The surface that this minibinder covers on its target, a cyclic nucleotide-binding domain protein from Flavobacteriaceae, has two parts. One is the edge of a β-sheet, where a binder strand pairs with the target backbone. The other is a largely hydrophobic patch of strand and helix, against which two binder helices lie. All structures and binding changes here are computational predictions, unconfirmed by measurement.

Target sequence: MLDAHQISTKSYFIRKGMLRTYFLKDGKEVSEYFCSVNEWINSPRSFMQRKKDIYYIDAIETTEAFSLHVNDLVYLFDHFPEMERYSRLSMGTIFGHLMERITSMRFASAKEKYDHFCETYHDIYHRIPLGMIASYIGITQETLSRIRAEK

Starting binder: MTEKEKNKKLNIIPIKPPKDGGVDPEEAEILASVDVDYELLEKHAPKKITPETQGEWFEKIIEDVKN

Here is the predicted structure of the unmutated complex.
């Protein structure tokens, strides 16, 4: 039984390293989101709706994180107004990136998709394996290698 | 709810890449666990919450409990 999807009970705040979320499409990994130091990662569906999710979380390098039960993170939001305000602003930023990703998927060239990825993840993109970047932007690793060689 | 307020846990967990024998973070072993309540959270809460000050906040809580 390959049921890897569970209701996530934890939220993670990264002390060092890097985590990602991905899902499986036809048995192949598709990377969706990358997180490094001083960032939170969780499954939005499990966190927001308490439902099973299609996403997996794994480390792409050795990682150490703070872990909180999702209810405790909600407690933090409820009791510390500045944290709630930060969360709201962060969601706005994420929404903006998501809209750019959707637009890019529809009519951006492979090079434009890669350039946008590097802008979005400007501090960490060099640490991310090529295969994961390629799956994120929807091109082959061979195509990505060719694009990266261009200047 | 009194029991819910008493049993908040801030854990430190190690997560290795799958190629190094890592597992899902939900299954990772806990390196350290600290019981946290509102008083401890507020004591160390930063004036301005940023990505960096959130990390410092949690580190200070762990340090306080250790002492």

Each variant is built on the best design so far and compared with it. Mutations are always in the binder and carry forward only where stated.

## Variant 1: P17D, F58W, E59I

Binder P17 rests against target A59, I60 and E61, and binder F58 against target F13, W40 and F66. Binder E59 touches target F66 and forms a salt bridge with R15. Due to these mutations, the predicted interaction is severely undermined. No reliable pose emerges, so the lost salt bridge is only one possible cause.

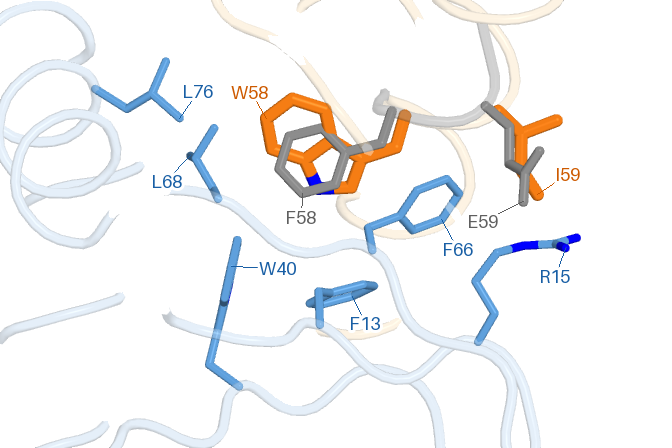
F58W and E59I near target F13, R15, W40 and F66, with old side chains gray, new ones orange and target residues blue. Each close-up shows one of several predicted models, with close polar atoms joined by dashes; some don't hold up in repeat predictions, and the text doesn't count them.

## Variant 2: L10I, E27D, Q54I

Binder L10 touches target F66 and L68, while binder E27 has no steady partner. Binder Q54, in the third helix, meets target F13 and Y86 and hydrogen-bonds to W40. Evaluated together, the mutations greatly help predicted binding, and all three carry forward.

Positions 10 and 27 behave as before. I54 trades the hydrogen bond for contact with target M83, and binder F58 exchanges target F13 for L68. Isoleucine plausibly suits this oily patch better than glutamine, although its contribution is not isolated.

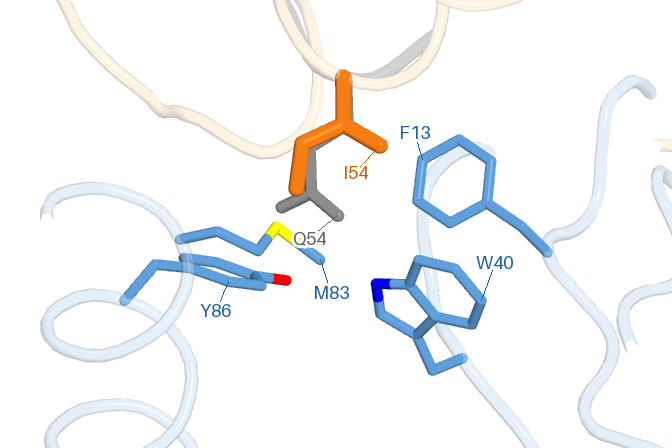
Q54I among target F13, W40, M83 and Y86.

## Variant 3: N11Q, Y38F, I49F

Binder N11 pairs its backbone with target S67, binder Y38 touches target H79 and F80, and binder I49 meets target E82, M83 and Y86. The prediction reads as a probably neutral change. Q11 and F38 keep their contacts, F49 swaps target Y86 for F80, and binder F58 regains target F13, suggesting an even trade.

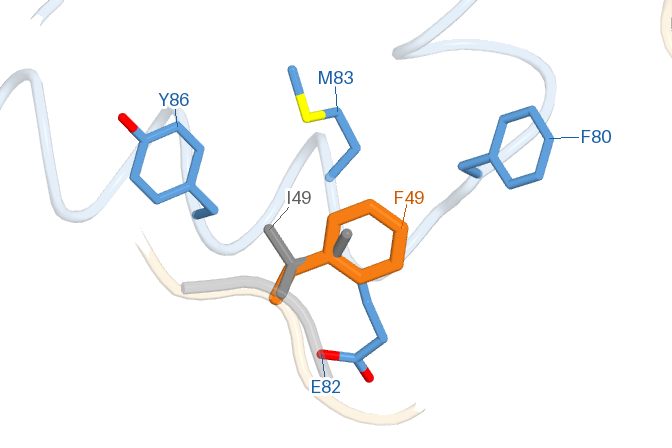
I49F beside target F80, E82, M83 and Y86.

## Variant 4: K16E

K16, on the binder strand, only grazes target A59. K16E is predicted to leave the binder about as potent as the best design so far. The glutamate touches and hydrogen-bonds to target T62, perhaps merely replacing a bond to water.

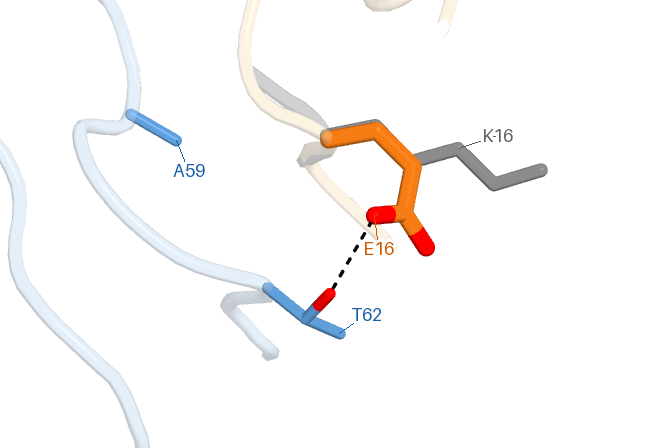
K16E near target A59 and T62.

## Variant 5: D24P

D24 sits in a binder loop without lasting target contact. With D24P, the modelled interaction is essentially undisturbed. Proline brushes target I57, probably too lightly to matter.

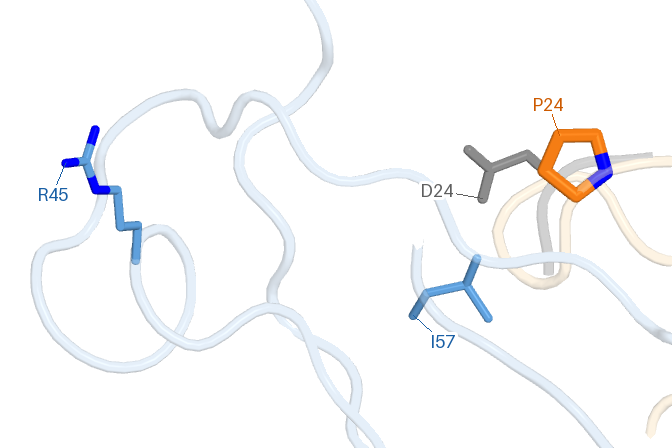
D24P near target R45 and I57.

## Variant 6: P51I

P51, in the binder's third helix, lies against target N38 and Y86. On evaluation, P51I badly hurts predicted binding. Isoleucine keeps Y86 but loses N38, while binder W57 gains target M83. Proline's compact ring may fit this spot better, or its rigidity may help position the helix.

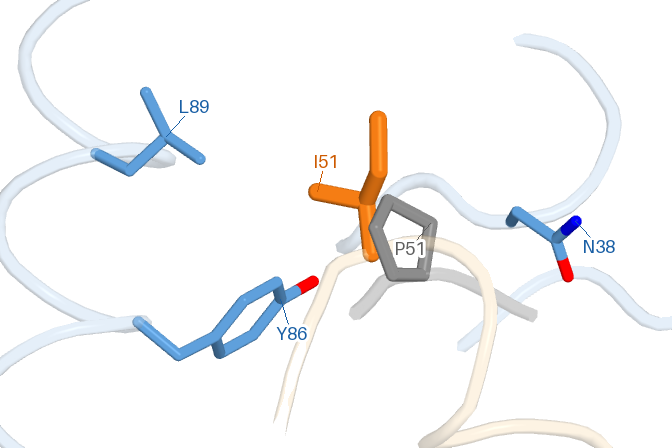
P51I beside target N38, Y86 and L89.

## Variant 7: I62R

Farther along that helix, binder I62 leans on target F66. I62R is marked by the prediction as probably a far worse binder. Arginine scarcely reaches F66. Binder Y38 also shifts from target H79 and F80 to Y75, which binder K8 releases. A flexible, charged side chain seems a poor replacement for this hydrophobic contact.

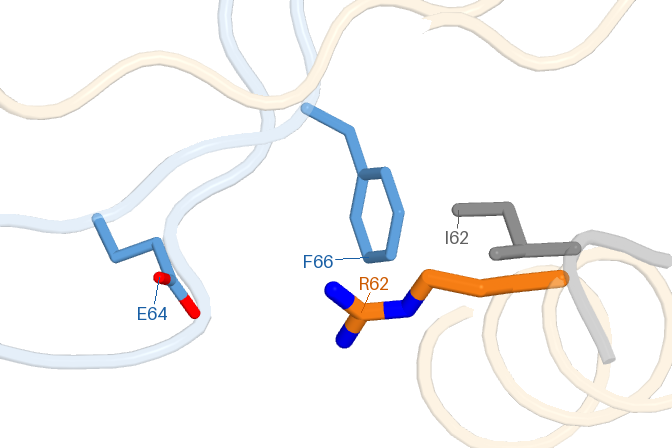
I62R near target E64 and F66.

## Variant 8: F58I

Binder F58 nestles among target W40, F66, L68 and L76. F58I is expected to render the binder less potent than the best design so far. Only the F66 contact survives, suggesting that isoleucine is too small to span the pocket.

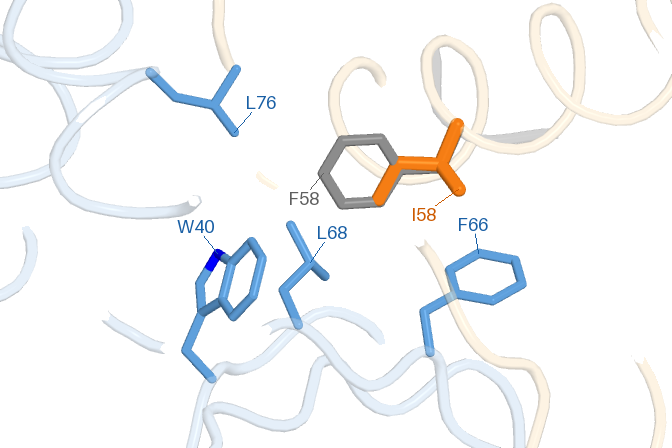
F58I among target W40, F66, L68 and L76.

## Variant 9: K16Y

Binder K16 makes only glancing contact with target A59. Under K16Y, the computed interaction is largely undisturbed. Tyrosine settles against target T62, as glutamate does, so this side chain appears to contribute little.

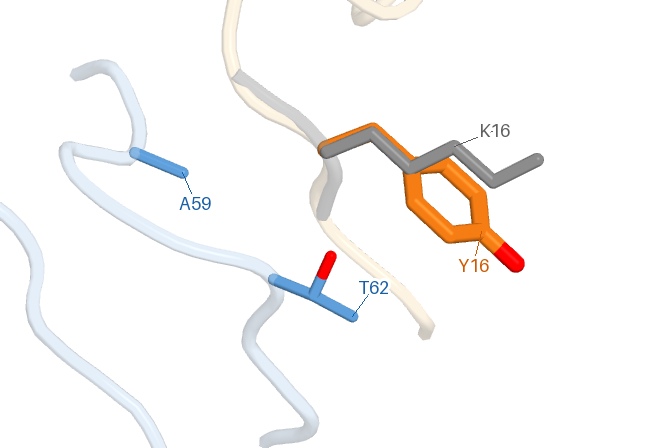
K16Y near target A59 and T62.

## Variant 10: N11E, K47H, I54A

Binder N11 bonds to the backbone of target S67, binder K47 skims target E82, and binder I54 contacts target F13, M83 and Y86. Assessed together, the mutations sharply hurt predicted binding. The binder cannot be placed with confidence. Alanine may leave a hydrophobic gap at position 54, but the other mutations could also be responsible.

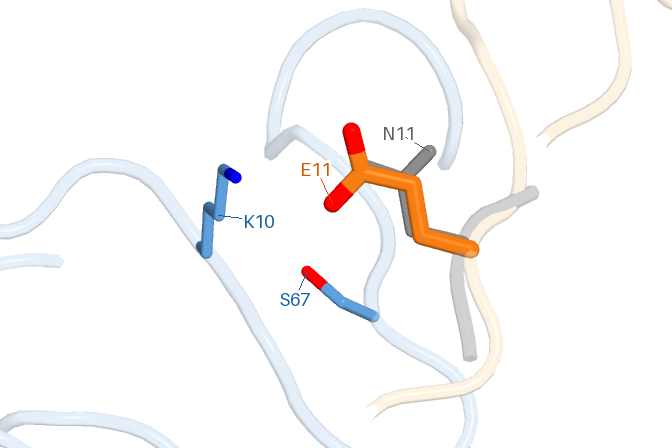
N11E near target K10 and S67.

## Variant 11: I13F

I13, on the binder strand, touches target Y12, A65 and S67 and pairs with the A65 backbone. The prediction for I13F is a probably worse binder. Phenylalanine touches only target S67, and the backbone bond moves there too. The ring may be too bulky for isoleucine's place beside target Y12 and A65.

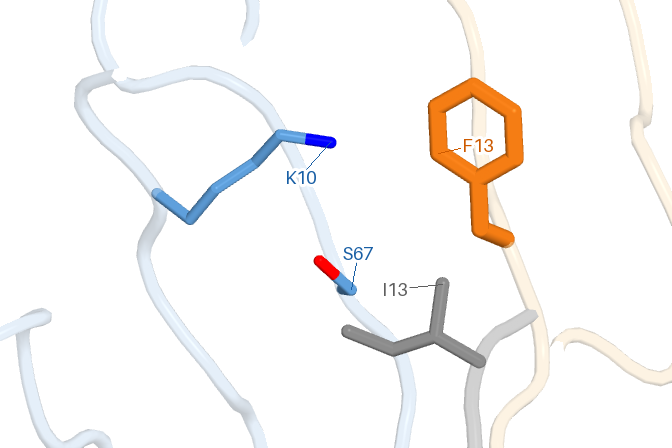
I13F near target K10 and S67, with the old binder laid onto the new pose.

## Variant 12: F58E

Binder F58 fills the pocket of target W40, F66, L68 and L76. F58E is predicted to render the binder far less potent than the best design so far. There is no trustworthy pose to inspect, but burying a charge among these hydrophobic residues would likely be costly.

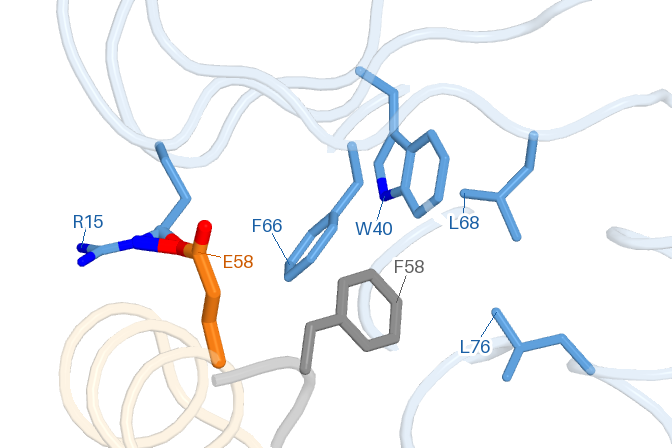
F58E with target R15, W40, F66, L68 and L76.

## Variant 13: E26Y, P51L, E59W

Binder E26 touches target K10, binder P51 meets target N38 and Y86, and binder E59 lies on target F66 while forming its salt bridge to R15. Due to these mutations, the computed interaction is greatly undermined. The pose is uncertain. Losing the proline is a suspect, given P51I, as is losing the salt bridge.

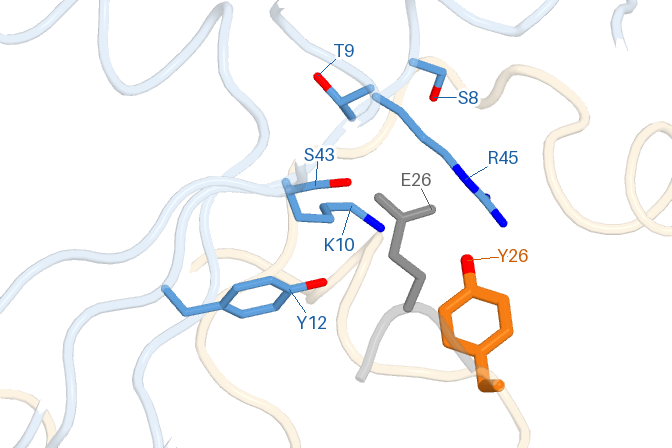
E26Y near target S8, K10 and Y12, with the variant laid onto the earlier design's pose.

## Variant 14: P18I

P18, in the loop after the binder strand, rests on target D58. When evaluated, P18I neither helps nor hurts predicted binding. Isoleucine keeps that contact and adds a backbone hydrogen bond to D58, and binder F58 picks up target F13. These gains apparently count for little.

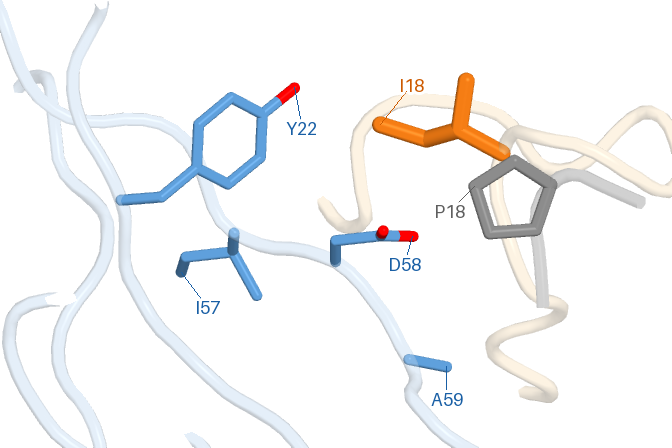
P18I near target Y22, I57, D58 and A59.

## Variant 15: P18A

Here binder P18, which contacts target D58, becomes the smaller alanine. By prediction, this is probably a neutral change. Alanine only brushes target D58 and A59, so close packing here seems dispensable.

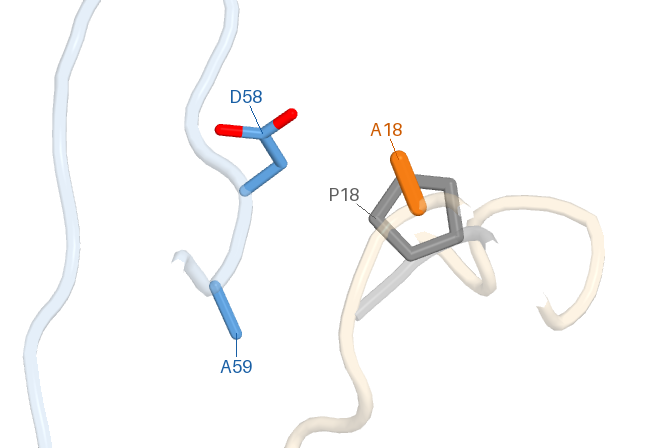
P18A beside target D58 and A59.

## Variant 16: I15F, E42Q, A45F

Binder I15 touches target L19, A59 and T63 and pairs with the T63 backbone. Binder A45 rests on target F80, which binder E42 grazes. The mutations are expected to leave the binder about as potent as the best design so far.

F15 keeps the backbone bond and trades target A59 for Y12 and A65. Q42 settles onto target F80, F45 adds target E82 and M83, and binder F58 gains target F13. The wider contact does not explain the unchanged outcome.

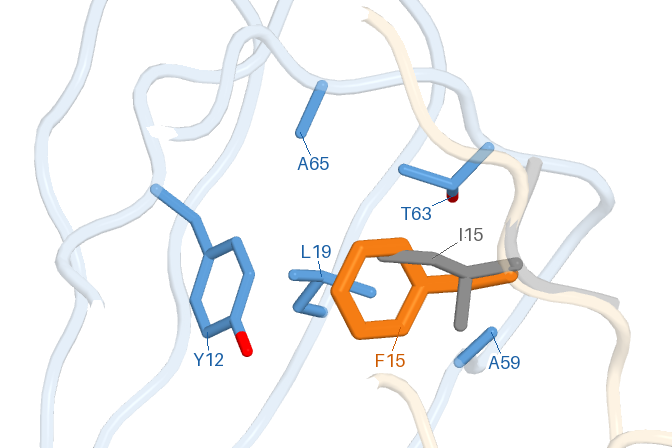
I15F among target Y12, L19, A59, T63 and A65.

## Variant 17: I10V, K16E, Y38F

Binder I10 touches target F66 and L68, binder K16 skims target A59, and binder Y38 meets target H79 and F80. Due to this combination, the modelled interaction is strongly undermined.

V10 moves to target D72 and Y75, and F38 loses target H79. Like charges approach, with binder E16 near target E64 and binder K48 near target R85. K16E and Y38F each appear in an earlier neutral variant, which points tentatively to I10V or to the combination.

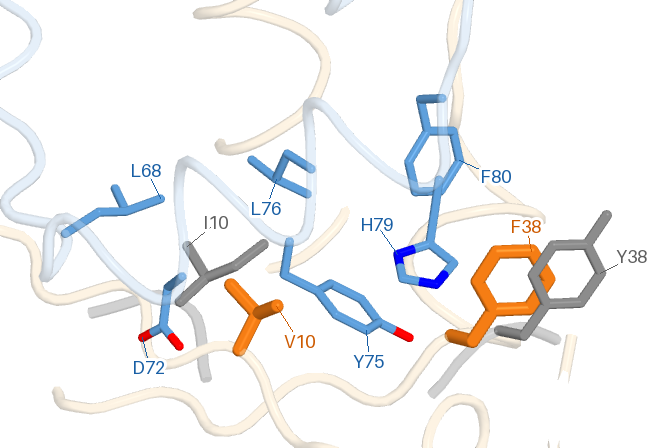
I10V and Y38F near target L68, D72, Y75, H79 and F80, with the old binder laid onto the new pose.

## Variant 18: P25G, Y38W, I62H

Binder P25 lies on target Y12 and I57, binder Y38 on target H79 and F80, and binder I62 on target F66. Evaluated as a set, the mutations greatly hurt predicted binding. G25 and H62 make no steady contact, and binder P17 loses target A59. These losses presumably outweigh W38 gaining target Y75 and binder W57 gaining target M83, though no single mutation can be blamed.

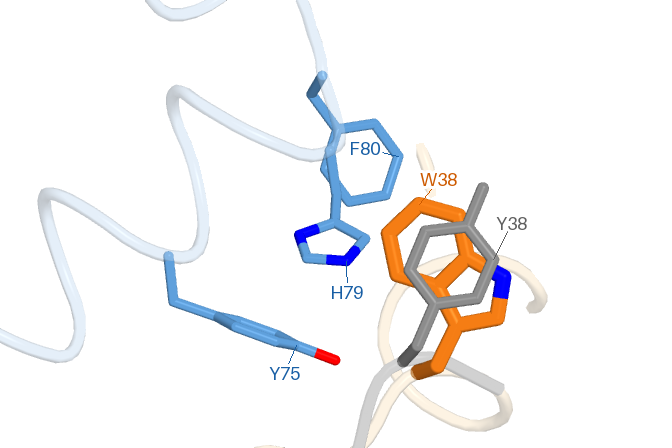
Y38W beside target Y75, H79 and F80.

## Variant 19: P17V

P17, at the end of the binder strand, touches target A59, I60 and E61. The prediction marks P17V as probably a better binder, and it carries forward.

Valine keeps only A59 of those contacts but forms a backbone hydrogen bond with target T63. Unlike proline, it has a backbone NH, which may let the strand pairing extend. The pairing also shifts along the target: binder I13 now bonds to target S67, and binder I15 to target A65.

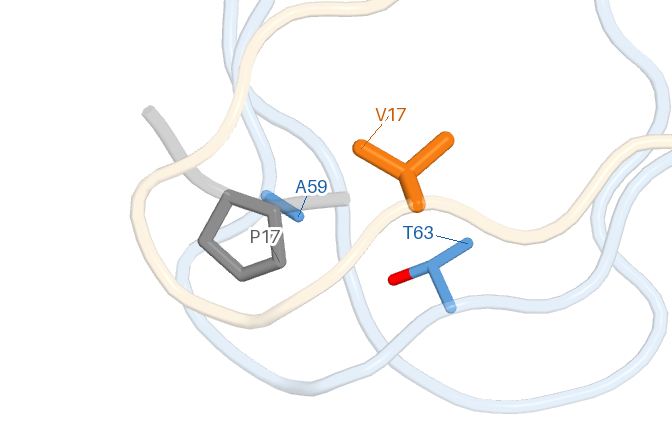
P17V near target A59 and T63, with the old binder laid onto the new pose.

## The best design overall

The best design carries L10I, P17V, E27D and Q54I and is predicted to bind far better than the start.

Final binder: MTEKEKNKKINIIPIKVPKDGGVDPEDAEILASVDVDYELLEKHAPKKITPETIGEWFEKIIEDVKN

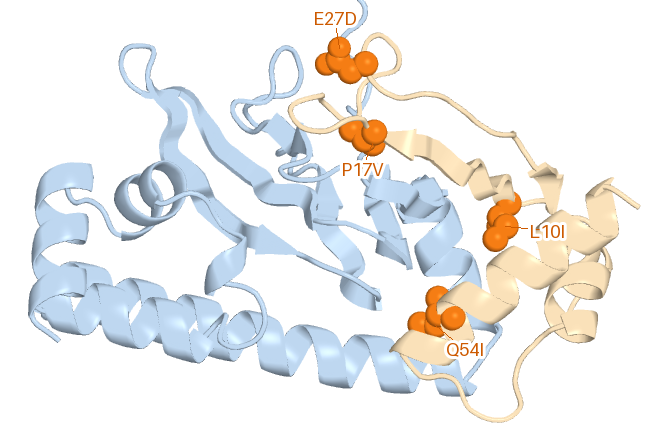
The final complex, with the target pale blue, the binder pale orange and the side chains that differ from the start as orange spheres.

## What this target wants

On the hydrophobic patch, the predictions favor phenylalanine at binder position 58, spanning target W40, F66, L68 and L76, with proline at 51 against target Y86 and isoleucine at 62 against target F66. Isoleucine at 54, and glutamate at 59 for the salt bridge to target R15, also appear favored, though only combined mutations support them.

Along the sheet edge, they favor a binder strand with β-branched hydrophobic residues: isoleucine at 13, possibly isoleucine at 10, and valine at 17, whose backbone can pair with target T63. Binder positions 16, 18 and 24 tolerate the single mutations tried, at least before the strand shifts.

The predictions argue against shrinking binder position 58, putting charge at 58 or 62, replacing the proline at 51, or enlarging 13 to phenylalanine. They favor a well-fitted hydrophobic core and a paired strand over simply adding contact around the rim.